# Fitting a nanobody to an acidic site on a DUF4259 protein

How do you bind a surface that mixes negative charge with greasy side chains? This site on a DUF4259 domain-containing protein from Acidobacteriota is rich in glutamate, but it also offers tryptophan, leucine and a short N-terminal strand. Burying a carboxylate without a partner is costly, so a binder must cover the nonpolar surface while accommodating the acids around it.

All structures and binding changes here are computed by a model that evaluates predicted interfaces, and none is measured.

The target: MAGWGTGSFENEDAQAWLPQLSSLSIENLRPLLSRAADNEEYLEAPEAGVAVAAAEAIAALKGEPAALTPKQISDWALETKSEPVSITALTHLAHRAVQRVRTNSELKDLWLEADGLNEWSANLRDLEKRLAD

The starting nanobody: QVQLQESGGGLVQAGGSLRLSCAASGITISTNDVAWYRQTPGKQRERIAIIYKGRPIAYVDSVKGRFTISRDDAKNTMYLQMNSLIPEDTAVYYCNLRQIEPGLIEFFWGRGTQVTVSS

Structure prediction before any mutation:
């Protein structure tokens, strides 16, 4: 990928992570999202990008996928729906992680510097809306 | 076209030092952010040091006081001096250059150089 776009999967970190998703359970996503949401250290762009991609997987599992959803996400969501596990707490965690990325992260700082903050923020606000309630 | 090439990695005993170099071609380091990352198997890459455009230098806490990032603009080369090495520093080290312009974010990476710190 030559340059980044503002979409959740339009960066090298999300793209490198997506093939790994097929080997991950719901519980494997929790530490990822928890670090992004709650770690007091500066949230760097690679980790932020993966956290957003993981949150998109949760949104898809909840029945609220992105308009253009990678096959890895849709496949994982279908396979994972058969698990008898409430996702309410994880959905709230994903929402907090995305909000943290949007408001306080290196990814935000980079898009501000690249004069793309508004478009990028709108993408994340849409994801937050899909993760609400 | 853009190439970043790390050198200087290897095996070193705990307490020792290494100096990593990263030569850039096809892009100028003095007008861009430059950084060093490291990665251990099964973990995400961690940025450990960065020189921002306009020269603020930042380090993660785990390497502060032990590692020093620098650059030589005339040679288009960045460096990482690693002192007081510990086994937890064992990783593949990557140099990184960031091109940021209106509507464009692009990260460039070297191929990585292995650093192994024996106890």
């Amino acid at each position: 990928m030559a340059g980044w776009g503002t979409g959740s999967f339009e960066n090298e970190d999300a793209q490198a992570w997506l093939p790994q998703l097929s080997s991950l359970s719901i519980e494997n996503l929790r530490p990822l999202l928890s670090r992004a949401a709650d770690n007091e250290e500066y949230l760097e762009a690679p980790e932020a990008g993966v956290a957003v991609a993981a949150a998109e997987a949760i949104a898809a599992l909840k029945g609220e996928p992105a308009a253009l959803t990678p096959k890895q996400i849709s496949d994982w969501a279908l396979e994972t729906k058969s698990e008898p596990v409430s996702i309410t707490a994880l959905t709230h965690l994903a929402h907090r992680a995305v909000q943290r990325v949007r408001t306080n992260s290196e990814l935000k700082d980079l898009w501000l510097e690249a004069d793309g903050l508004n478009e990028w923020s709108a993408n994340l606000r849409d994801l937050e809306k899909r993760l609400a309630d | 076209q853009v190439q970043l090439q790390e050198s200087g990695g290897g095996l070193v005993q705990a307490g020792g030092s290494l100096r990593l170099s990263c030569a850039a071609s096809g892009i100028t380091i003095s007008t861009n952010d430059v950084a060093w990352y490291r990665q251990t198997p099964g973990k995400q890459r961690e940025r450990i040091a960065i020189i921002y455009k306009g020269r603020p230098i930042a380090y993660v806490d785990s390497v502060k006081g032990r590692f020093t990032i620098s650059r030589d603009d005339a040679k288009n080369t960045m460096y990482l001096q690693m002192n007081s090495l510990i086994p937890e520093d064992t990783a593949v080290y990557y140099c990184n250059l960031r091109q940021i312009e209106p509507g464009l974010i692009e990260f460039f990476w070297g191929r990585g150089t292995q650093v192994t710190v024996s106890s």

Numbering is sequential along each chain rather than following an antibody scheme. Every replacement is in the binder, and each trial builds on and is compared with the reference, the best design so far.

## 1. What does R98N+I105V+F107I do in CDR3?

Result: The combination is computed to be unfavorable. Originally, binder R98 forms a salt bridge with target E106, while binder I105 and F107 lie against target W4 and L110. The variant docks differently, with V105 meeting target W17 and the other new side chains near target P31. No single replacement can be blamed for the move.

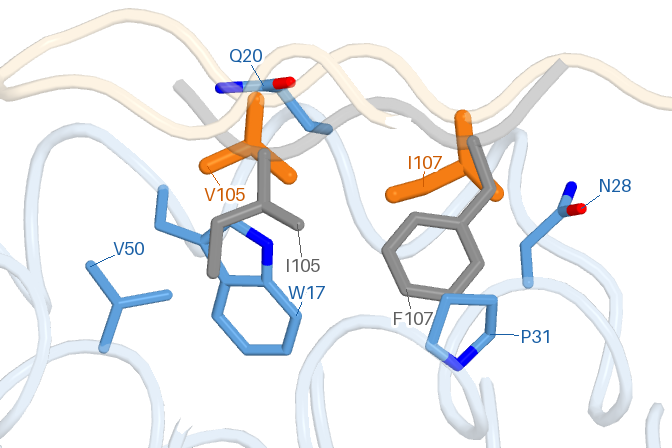
I105V+F107I near target W17, N28 and P31, with the old binder overlaid on the new pose, old side chains gray, new ones orange and target residues blue. The close-ups each come from a single predicted structure, whose polar contacts are dashed; the description keeps to bonds found in a majority of the models.

## 2. How does I57P+G103L+E106F fare across CDR2 and CDR3?

Result: This set is computed to be unfavorable. Binder position 57 makes no steady contact either way, L103 keeps the backbone hydrogen bond to target A114, and F106 adds contact with target M1. However, binder I100 loses target L110, binder I105 loses its packing with target W4, and binder W109 loses its hydrogen bond to target E12. Those losses may outweigh the gains.

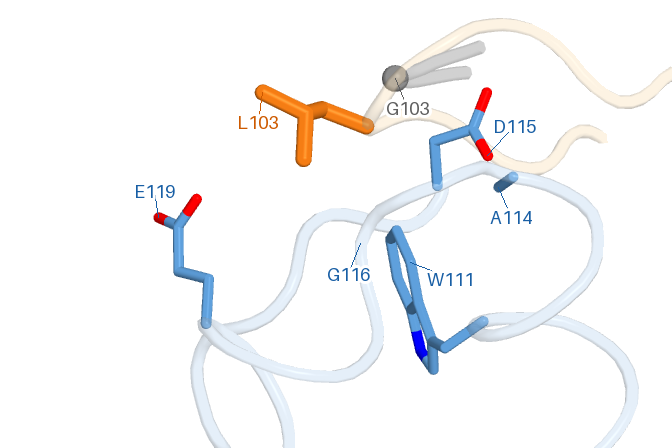
G103L beside target W111, A114 and D115.

## 3. What about F107I alone in CDR3?

Result: F107I is computed to be strongly favorable and becomes the reference. Isoleucine gives up phenylalanine's contact with target L110, stays against target W4 and gains a backbone hydrogen bond to target A2. Binder Y52 also gains contact with target Y42 and E106, although some contacts elsewhere disappear. The smaller side chain plausibly lets CDR3 settle alongside the target's strand.

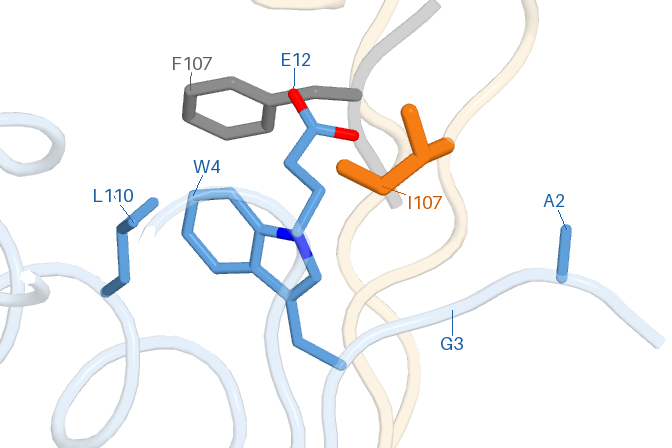
F107I with target A2, G3, W4, E12 and L110.

## 4. How does CDR3 respond to R98V+L104M+I107N?

Result: The change is computed to be strongly unfavorable, and the model cannot place the binder reliably. Valine cannot reproduce the salt bridge from binder R98 to target E106, and asparagine puts a polar amide where isoleucine met target W4. Either could matter, while binder L104 had only grazed the target.

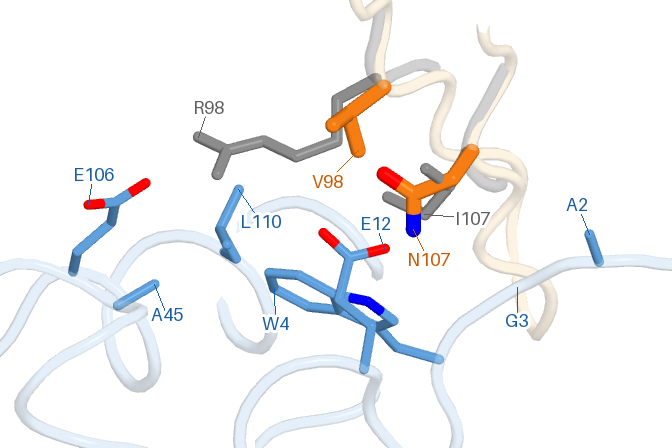
I107N+R98V overlaid on the earlier pose, near target W4, E12 and E106.

## 5. What follows from D33Q+E101Y+E106D in CDR1 and CDR3?

Result: Together these are computed to be unfavorable. All three binder positions make only glancing contact before and after. Binder Q44 gains contact with target Q20 and binder Y52 a hydrogen bond to target E44, so the contacts do not explain the decline.

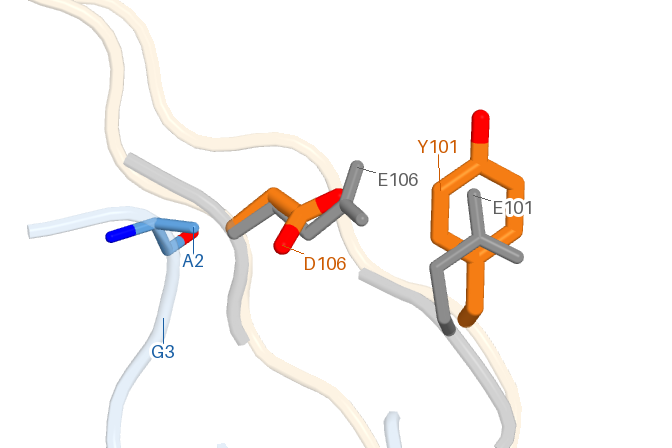
E106D+E101Y with target A2 and G3.

## 6. What happens with D33M+G103W+I105R in CDR1 and CDR3?

Result: This trio is computed to be very unfavorable, with no dependable pose. Binder I105 had nestled among target W4, L110 and W111, a nonpolar setting likely to suit arginine poorly. Tryptophan also adds bulk where binder G103 bonded to the backbone of target A114, whereas binder D33 was peripheral.

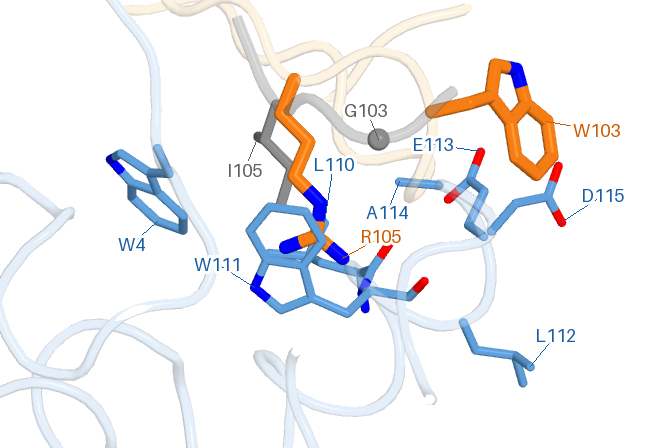
I105R+G103W overlaid on the earlier pose, near target W4, L110, W111 and A114.

## 7. What is the effect of I50T+A58S+R98L in CDR2 and CDR3?

Result: The effect is computed to be strongly unfavorable, and the binding pose becomes uncertain. Binder I50 and A58 had only brushed the target. Binder R98 had both touched target L110 and paired with target E106. Leucine cannot supply that charge, making it the leading suspect.

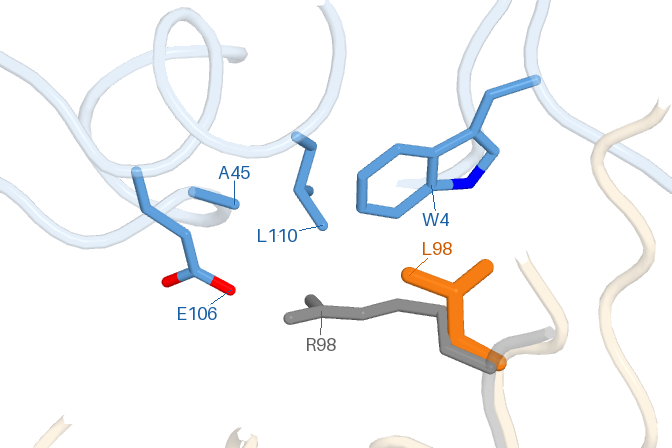
R98L overlaid on the earlier pose, near target E106 and L110.

## 8. Where does R55Y+E101T+L104Y take CDR2 and CDR3?

Result: By a wide margin, the variant is computed to be unfavorable. Binder R55 had rested against target Y42, but tyrosine finds no steady partner, and binder Y52 loses Y42 as well. Binder positions 101 and 104 remain marginal. Loosening CDR2's hold may be the cost, even though binder I100 regains target L110.

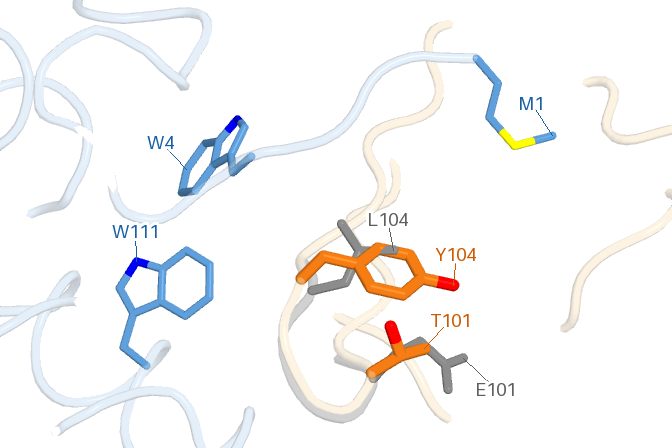
L104Y+E101T with target M1, W4 and W111.

## 9. What does R98Y+P102D+L104P mean for CDR3?

Result: These replacements are computed to be highly unfavorable, leaving no trustworthy pose. Tyrosine removes the charge that binder R98 offered target E106. Binder positions 102 and 104 had little contact, but removing one proline and adding another could reshape the loop.

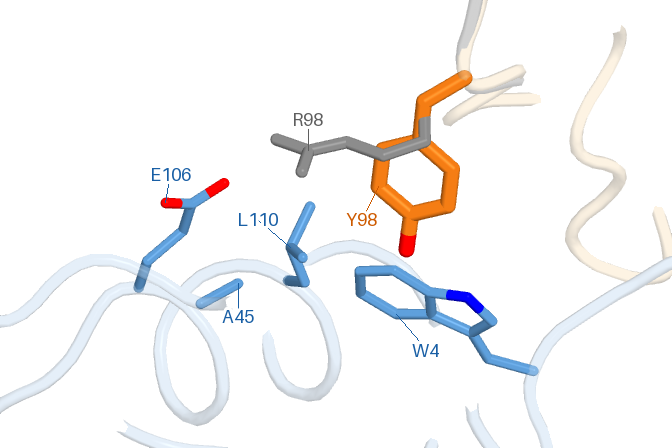
R98Y overlaid on the earlier pose, near target A45, E106 and L110.

## 10. How does A58R+G103K+I107T play out in CDR2 and CDR3?

Result: The combination is computed to be favorable and is carried forward. Where alanine hardly reached the target, binder R58 forms salt bridges with target E41 and E44 and contacts target Y42, which binder Y52 and R55 release. Binder K103 keeps the backbone bond to target A114 and adds a hydrogen bond to the backbone of target D115.

Binder T107, branched like isoleucine but bearing a hydroxyl, retains target A2 and W4 and adds a hydrogen bond to target E12. Each replacement suits an acidic surface, though their contributions cannot be separated.

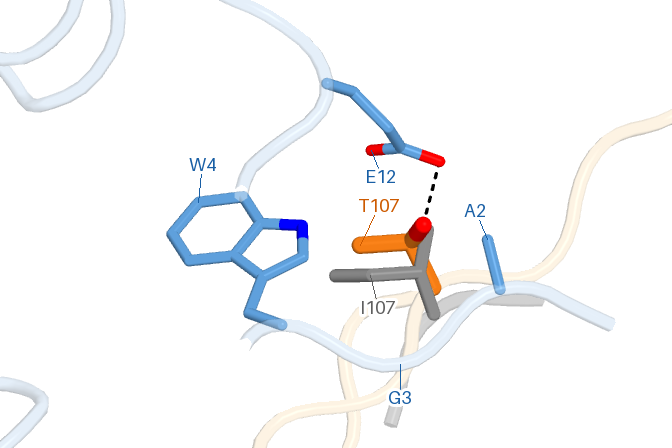
I107T with target A2, W4 and E12.

## 11. What does I100Y do in CDR3?

Result: On its own, I100Y is computed to be strongly unfavorable. Tyrosine touches target L110, E113 and A114, just as isoleucine does. Elsewhere, binder T107 loses its packing with target E12, while binder R55 gains a salt bridge to target D109. The contacts do not clearly explain the drop, but the ring may fit this helix surface poorly.

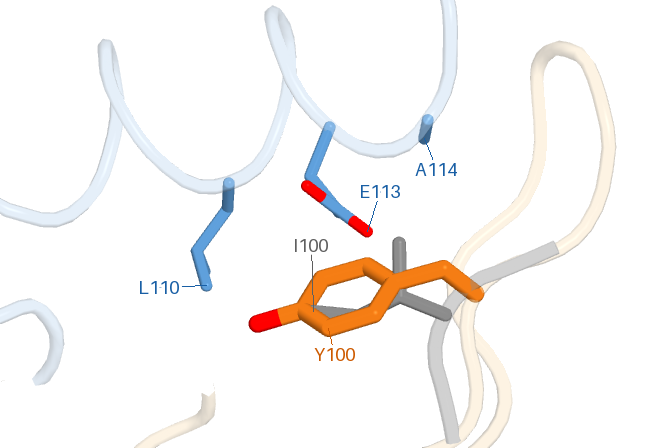
I100Y against target L110, E113 and A114.

## 12. What comes of Y52S+I105Y+E106F in CDR2 and CDR3?

Result: This set is computed to be favorable and becomes the reference. Binder Y105 keeps the backbone bond to target W4 and presents an aromatic ring to target W4, L110 and W111. Binder F106 lies over target G3, replacing a glutamate that touched target M1 and removing a negative charge.

Serine gives up binder Y52's hydrogen bond to target E106, and binder K53 loses a salt bridge to target E113, but binder R55 now engages target Y42 and D109. E106F also appeared in unfavorable trial 2, so credit belongs to the combination.

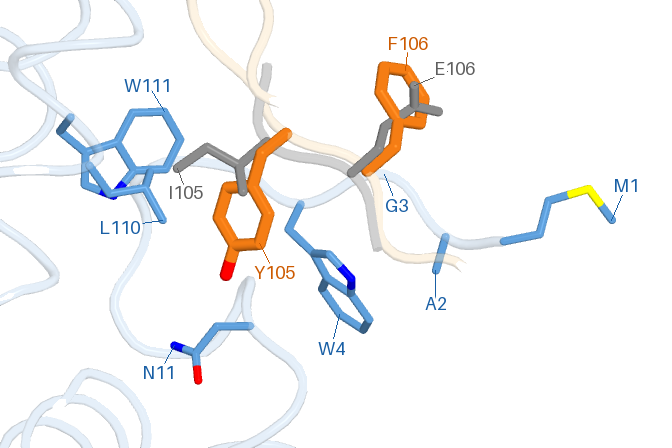
I105Y+E106F with target G3, W4, L110 and W111.

## 13. How does CDR3 take L104P+Y105T+T107I?

Result: The outcome is computed to be strongly unfavorable, with no reliable placement. Threonine offers less surface than binder Y105 did to the target's nonpolar patch, and isoleucine lacks binder T107's hydroxyl for target E12. Proline at lightly contacting binder position 104 may also distort the loop.

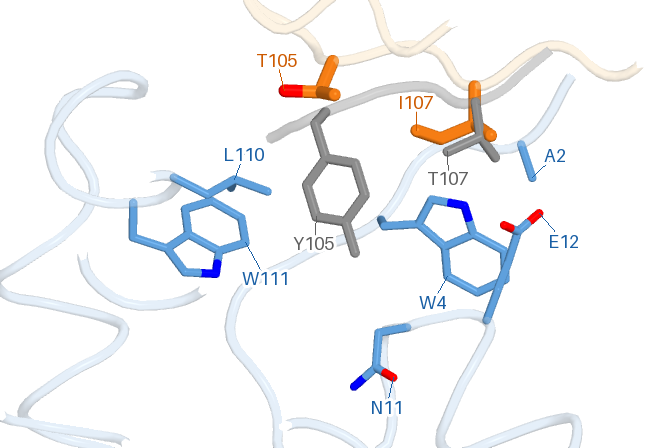
T107I+Y105T overlaid on the earlier pose, near target W4, E12, L110 and W111.

## 14. What about R55L+L104R+T107I in CDR2 and CDR3?

Result: Here the change is computed to be markedly unfavorable. Leucine loses binder R55's hydrogen bond to target Y42 and salt bridge to target D109, while binder position 104 stays peripheral. Binder I107 holds target M1 but loses T107's links to target A2, W4 and E12. Isoleucine improved on phenylalanine here, but it cannot supply threonine's side-chain hydrogen bonding.

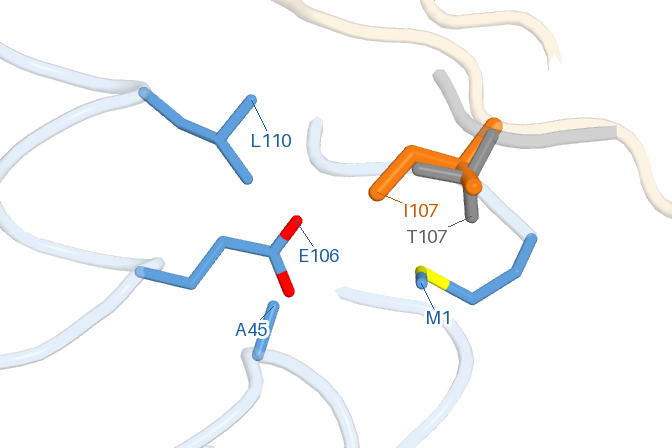
T107I near target M1, E106 and L110, with the old binder overlaid on the new pose.

## 15. What does P102I do in CDR3?

Result: P102I is computed to be roughly neutral and is not kept. Proline skims target A114, and isoleucine skims target A114 and D115. With so little contact, there is probably little to gain or lose.

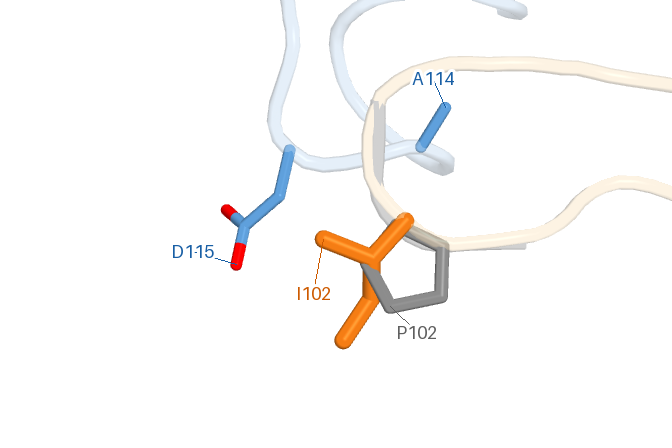
P102I beside target A114 and D115.

## 16. How does I100H fare in CDR3?

Result: This single replacement is computed to be unfavorable. Histidine keeps target E113 but loses isoleucine's contacts with target L110 and A114. Together with I100Y, this suggests that the spot suits a branched aliphatic side chain better than a polar ring.

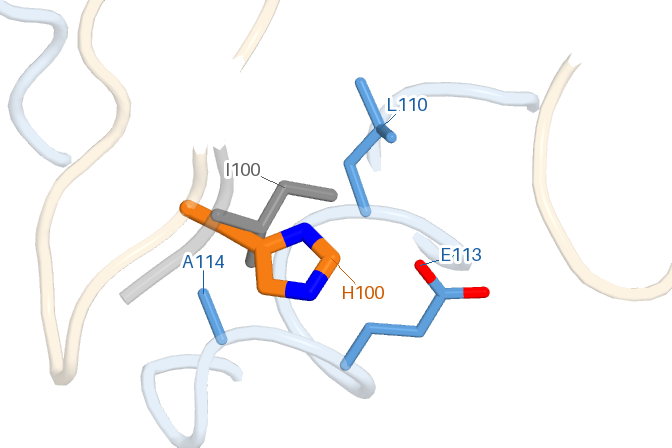
I100H with target L110, E113 and A114.

## 17. What happens with R55G+L104F+Y105R in CDR2 and CDR3?

Result: The variant is computed to be strongly unfavorable, and its pose is unresolved. Glycine removes the side chain that binder R55 extended to target Y42 and D109. Arginine brings charge to binder Y105's nonpolar setting, while phenylalanine replaces a leucine with little contact. Several causes are plausible.

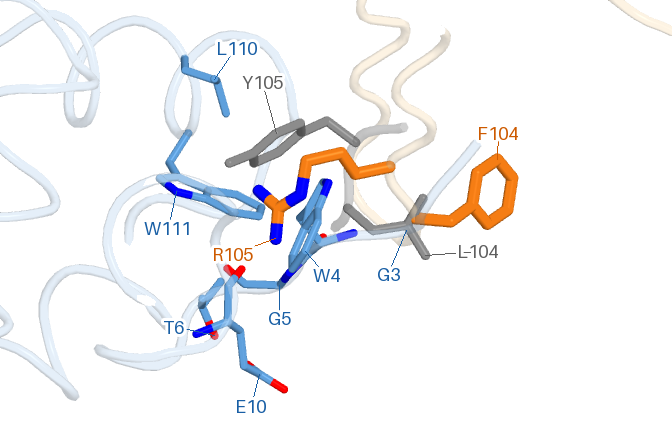
Y105R+L104F overlaid on the earlier pose, near target W4, L110 and W111.

## What this target wants from a binder

The best design comes from trial 12 and carries Y52S+A58R+G103K+I105Y+E106F+F107T. Its interface is confidently modelled, and its predicted binding is far better than that of the start.

The final sequence: QVQLQESGGGLVQAGGSLRLSCAASGITISTNDVAWYRQTPGKQRERIAIISKGRPIRYVDSVKGRFTISRDDAKNTMYLQMNSLIPEDTAVYYCNLRQIEPKLYFTFWGRGTQVTVSS

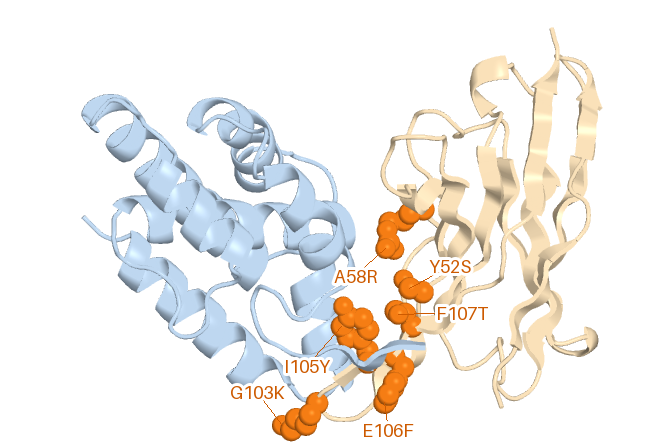
The final complex, with the target pale blue, the binder pale orange and side chains that differ from the start as orange spheres.

The predictions favor a CDR3 that pairs backbone to backbone with the target's N-terminal strand through binder positions 105 and 107. Position 105 suits a substantial hydrophobic side chain, isoleucine or tyrosine, against target W4, L110 and W111. At 107, isoleucine beats phenylalanine, and the best design uses threonine to bond with target E12. Binder position 100 favors isoleucine against target L110, E113 and A114.

Around that core, the predictions favor positive charge. Binder R47, R58 and R98 pair with target E106, R47 and R58 also with target E44, R55 with target D109, and K103 with target E119.

The clearest thing to avoid is tyrosine or histidine at binder position 100. Replacing binder R98, R55 or L104, or putting arginine or a small residue at 105, also accompanies worse predictions, although those changes are only ever tested in combination.